User: The target is a fatty acyl CoA synthetase from Xanthomonadaceae.

Target sequence: MEQAIEPAVDVPGSVDSPAGADWVLAKIARPAPARTPFLELRGSALLKAPLRVVGEYRREADDALIRQVLSPYTETTTIADGMVRIERDGRAARRFSMSRAPELAALQASFGALLAGDRERLEQHYDLEVEGSRRAWSLHLSPHDPDLAARVSGMTLYGRGAELRCIESTPVDGGVQRSLLAGAVIDAEGVDDPAALQALCHGDAATEGGG

Starting minibinder: MTEAEEFRELLEKYVAEWSDEKKAKYKAVLDKYGYNEDLSAMDYSDAFLLHKYLKFDLLADDDDTELIEFFFEEE

All structures and effects on binding here are computed predictions, not laboratory measurements. What does N36Y do to the binder?

Advisor: N36Y is predicted to be helpful, and this mutant becomes the reference. In a binder loop, Asn36 hydrogen-bonds to the backbone of target Ala45 and Leu46. Tyrosine keeps the backbone-to-backbone bond with Leu46 and lies against target Leu46, Leu47 and Lys48. Covering this largely nonpolar patch probably outweighs the lost polar contacts.

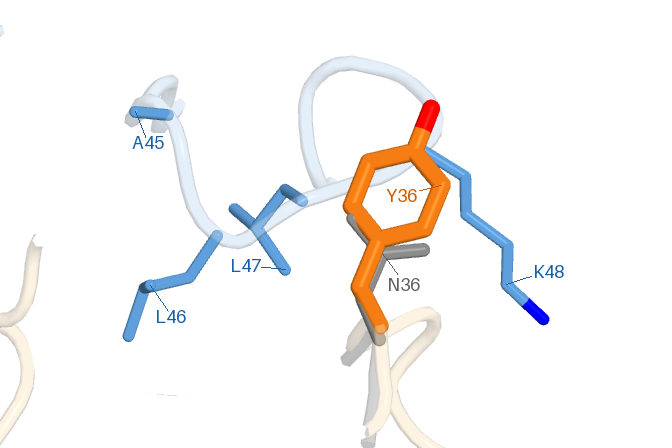
N36Y, with the old side chain gray, the new one orange, and target Ala45, Leu46, Leu47 and Lys48 blue. Dashes in these pictures mark polar contacts in a single prediction; the discussion ignores those that don't recur across predictions.

User: What about K55Y?

Advisor: With K55Y the modelled interface improves greatly, so it is carried forward. Lys55, on binder helix 3, puts a positive charge beside target Arg94. Tyrosine still rests against that arginine without the repulsion, which plausibly explains the gain. Binder Asp64 also picks up a salt bridge to Arg94.

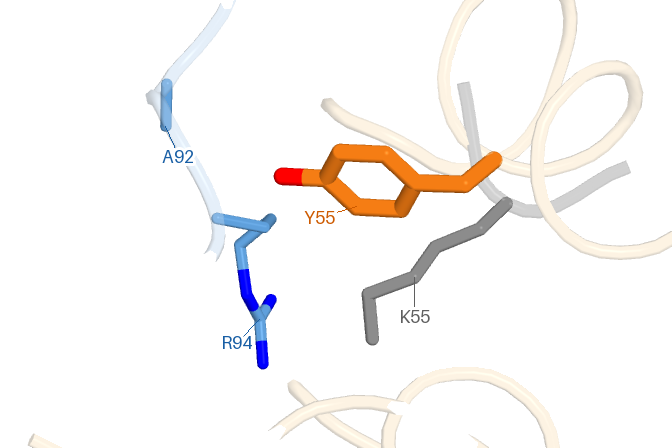
K55Y beside target Ala92 and Arg94.

User: How does E69N fare?

Advisor: E69N is predicted to be severely damaging. Glu69, on binder helix 4, only grazes target Arg94, yet the mutant cannot be placed reliably on the target. The contacts do not explain so large an effect.

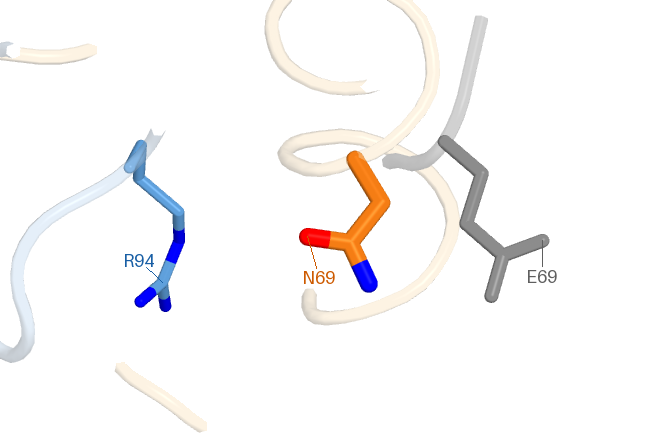
E69N near target Arg94.

User: And Y35H+K52V together?

Advisor: The modelled interface deteriorates sharply with Y35H+K52V, leaving no dependable binding arrangement. In the reference, the binder's loop residue Tyr35 covers target Leu46 and Leu47, while its Lys52 pairs with target Glu75, hydrogen-bonds to Tyr73 and touches Ile86. Histidine offers less nonpolar surface, and valine cannot form a salt bridge, so either substitution could be responsible.

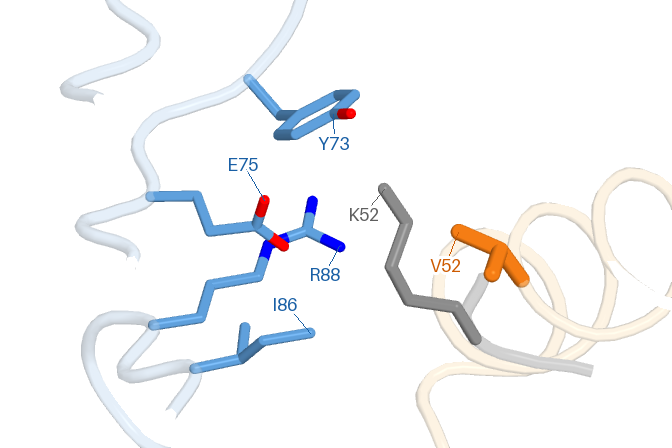
K52V among target Tyr73, Glu75, Ile86 and Arg88.

User: What happens with E73V?

Advisor: E73V is predicted to be very harmful. Binder Glu73 sits in a loop against target strand residues Met83, Arg95, Phe96 and Ser97, pairing its backbone with that of Arg95. Valine could in principle keep that bond, so the loss may reflect glutamate's reach or its charge near the arginine. The mutant's placement is too uncertain to tell.

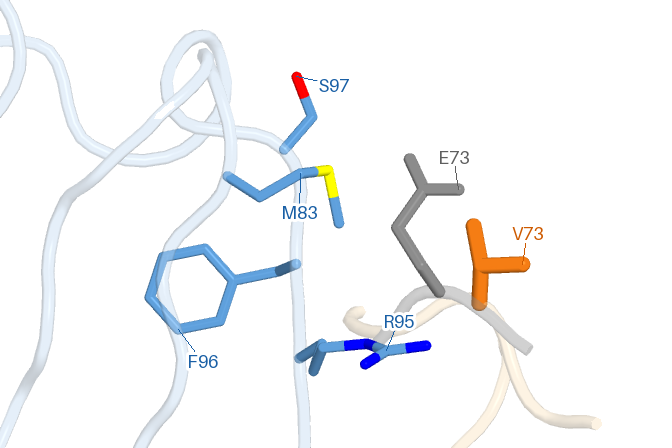
E73V laid onto the reference pose, with target Met83, Arg95, Phe96 and Ser97.

User: What is the effect of L49Q?

Advisor: L49Q is predicted to be harmless but no better, so the reference keeps leucine. Leu49, on binder helix 3, leans on target Arg42. Glutamine preserves that contact and adds a hydrogen bond to it. An extra bond need not be a net gain, perhaps because both polar partners must give up water to form it.

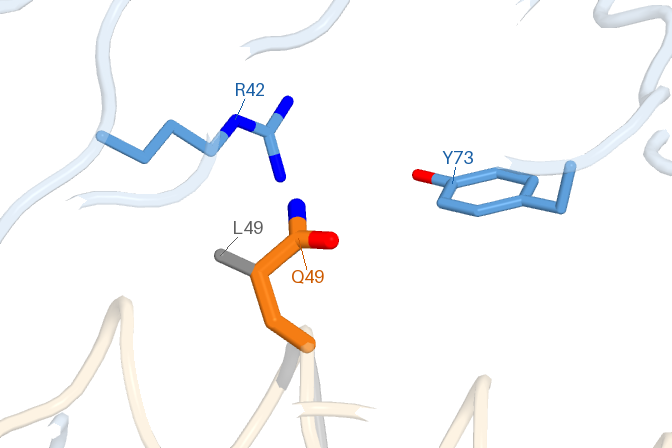
L49Q with target Arg42 and Tyr73.

User: How about F56I+D57Q?

Advisor: F56I+D57Q is predicted to be highly damaging, and no trustworthy complex emerges. On binder helix 3, Phe56 nestles against target Ile86, Arg88 and Arg91, and its neighbour Asp57 forms a salt bridge with Arg88. The mutant removes both a broad ring and a complementary charge from this arginine-rich patch, and their effects cannot be separated.

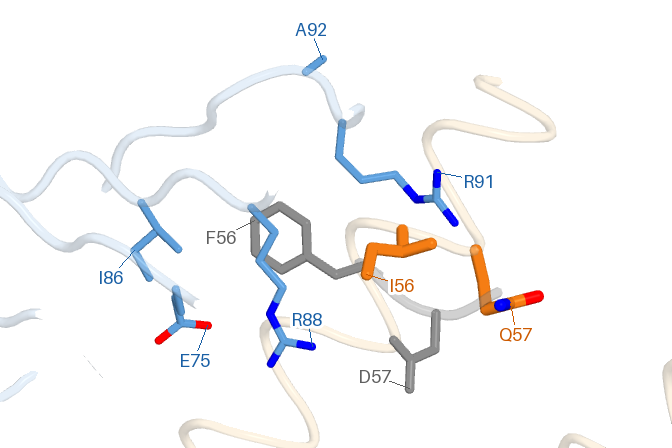
F56I+D57Q laid onto the reference pose, with target Ile86, Arg88 and Arg91.

User: What does D43T+F48W do?

Advisor: D43T+F48W is predicted to be advantageous, and both substitutions join the reference. Binder loop residue Asp43 has no consistent partner, whereas threonine touches target Asp173. On binder helix 3, Phe48 contacts target Phe96 and Ala101, and the larger tryptophan also reaches Ile86. Fuller hydrophobic packing may help, as may removing a negative charge near Asp173, but neither substitution is tested alone.

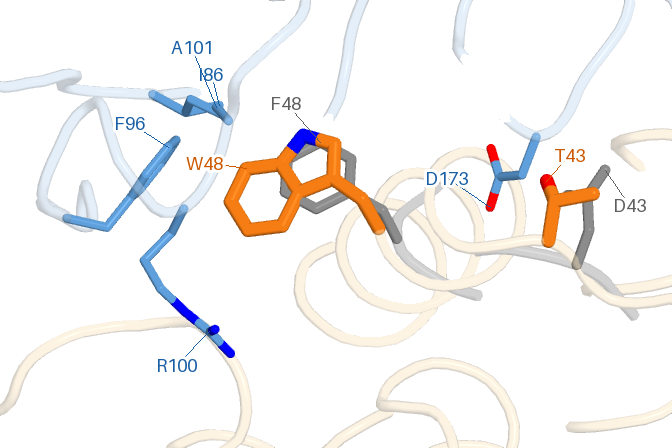
D43T+F48W with target Ile86, Phe96, Ala101 and Asp173.

User: And K52F?

Advisor: The modelled interface deteriorates with K52F. Lys52, on binder helix 3, both touches target Ile86 and forms a salt bridge with Glu75. Phenylalanine keeps the Ile86 contact and reaches target Phe96, but abandons Glu75. The added nonpolar contact apparently cannot replace the charge pair.

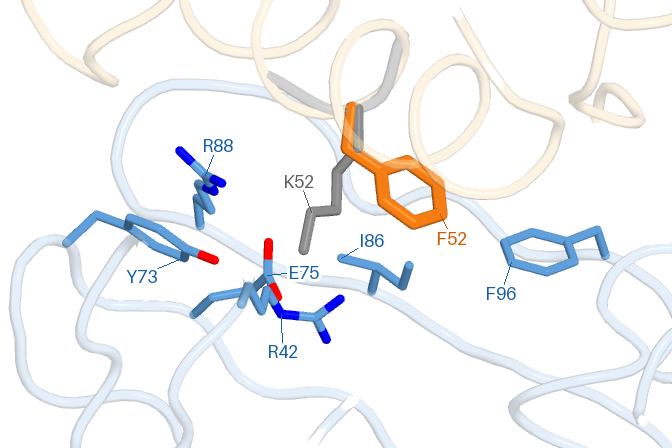
K52F among target Glu75, Ile86 and Phe96.

User: What comes of Y33A?

Advisor: Y33A is predicted to be strongly harmful. Tyr33, on binder helix 2, rests against target Tyr73 and hydrogen-bonds to Arg88. Alanine does neither and merely brushes target Leu47. Binder Leu49 also loses its contact with target Arg42, suggesting that the tyrosine helps seat the surrounding interface.

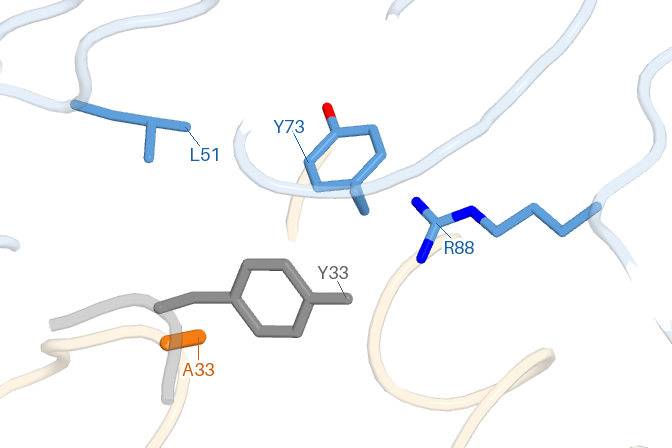
Y33A with target Leu51, Tyr73 and Arg88.

User: How does Y55F+F71K compare with the reference?

Advisor: Y55F+F71K is predicted to be damaging. Without its hydroxyl, binder residue 55 still lies against target Arg94 but loses the hydrogen bond to the Ala92 backbone, and its Arg91 contacts go too. On binder helix 4, Phe71 lies along target Arg100, whereas lysine finds no lasting partner, possibly because the charges repel. Either substitution, or both, may account for the decline.

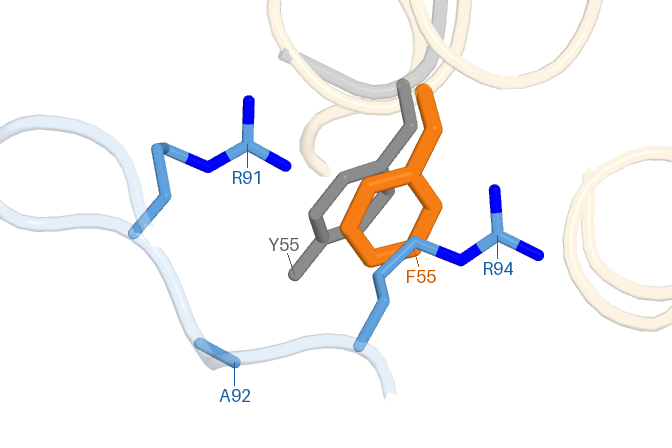
Y55F beside target Arg91, Ala92 and Arg94.

User: What about Y44A?

Advisor: Y44A is predicted to be tolerated, with no clear gain, so the reference stands. Tyr44, on binder helix 3, touches target Pro102 and Arg151 and hydrogen-bonds to the Arg100 backbone. Alanine retains only the bond from its own backbone to target Asp173. Despite its contacts, the ring seems dispensable.

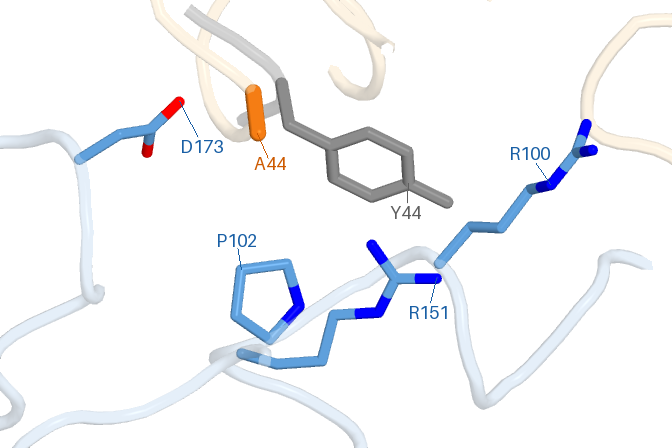
Y44A with target Arg100, Pro102, Arg151 and Asp173.

User: What does M42T do?

Advisor: With M42T the modelled interface deteriorates greatly. Both methionine and threonine touch target Leu46 from this binder loop, so the local contacts offer little explanation. The short, branched threonine might cover the leucine less well or distort the loop. Elsewhere, binder Glu3 loses its salt bridge to target Arg151.

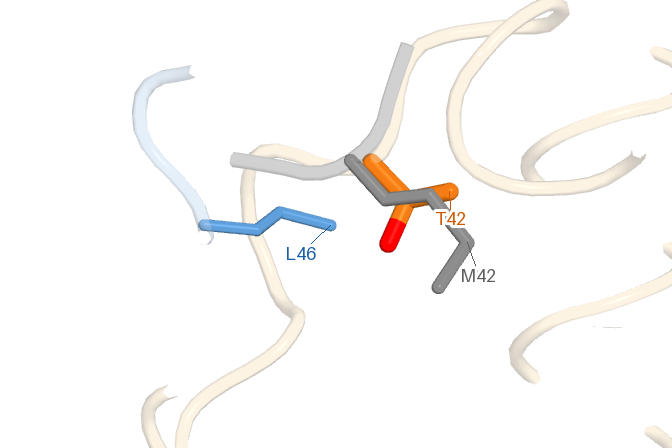
M42T beside target Leu46.

User: And F71Y?

Advisor: F71Y is predicted to be harmless, about level with the reference, and is not kept. Either ring at binder position 71 rests against target Arg100, suggesting that the aromatic face does the work and the hydroxyl adds little.

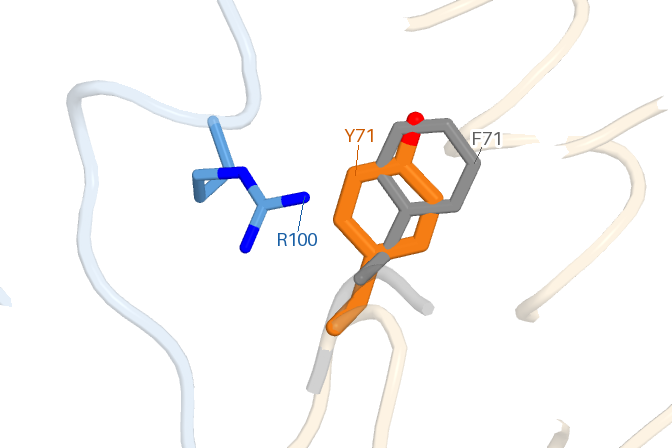
F71Y beside target Arg100.

User: How does K52H fare?

Advisor: K52H is predicted to be harmful. Binder His52 still touches target Ile86, but offers Glu75 a hydrogen bond in place of lysine's salt bridge. Histidine is shorter and mostly uncharged, so this mutant, like K52F, points to a need for a positive charge that reaches Glu75.

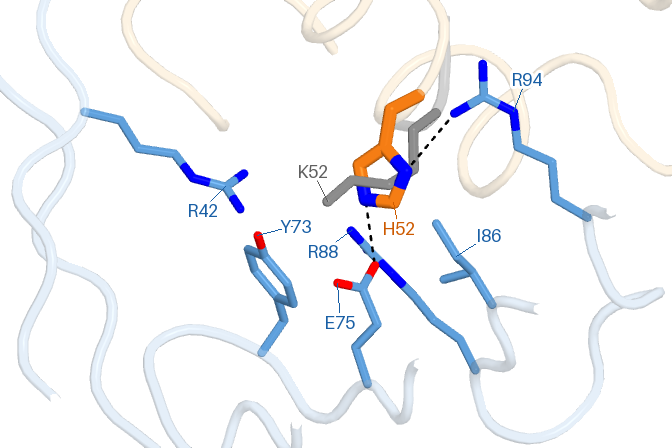
K52H among target Tyr73, Glu75, Ile86 and Arg88.

User: Which design is best overall?

Advisor: The mutant carrying N36Y+D43T+F48W+K55Y, whose interface is confidently predicted and far better than that of the starting design.

Its sequence: MTEAEEFRELLEKYVAEWSDEKKAKYKAVLDKYGYYEDLSAMTYSDAWLLHKYLYFDLLADDDDTELIEFFFEEE

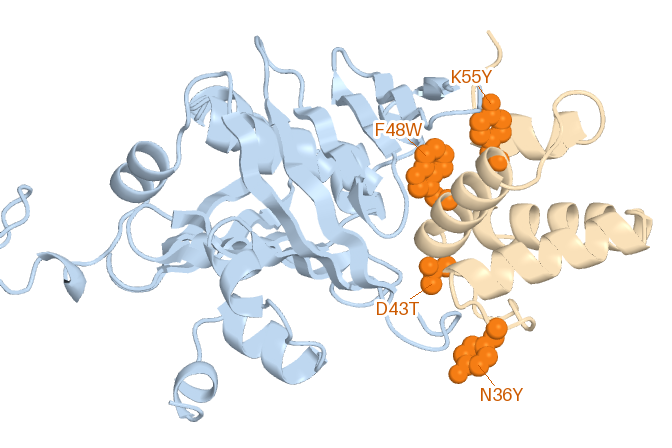
The whole complex, with the target pale blue, the binder pale orange and the side chains of N36Y+D43T+F48W+K55Y as orange spheres.

User: What does this target want from a binder?

Advisor: The predictions favor large side chains around target Leu46, supplied by binder Tyr36, Met42 and probably Tyr35. They also favor binder Tyr33 against target Tyr73 and Arg88, lysine at 52 facing target Glu75, and tyrosine at 55 beside target Arg94. Binder Glu69 and Glu73 are worth keeping, although the reasons are unclear.

Paired substitutions give less direct support for binder Thr43, Trp48, Phe56, Asp57 and an aromatic ring at 71, where tyrosine serves as well as phenylalanine. There is some freedom at 44, which accepts alanine, and at 49, which accepts glutamine.

The predictions argue against shrinking the binder's side chains at 33 or 42, neutralizing its Lys52, or placing lysine against the target's arginines with no acidic partner nearby.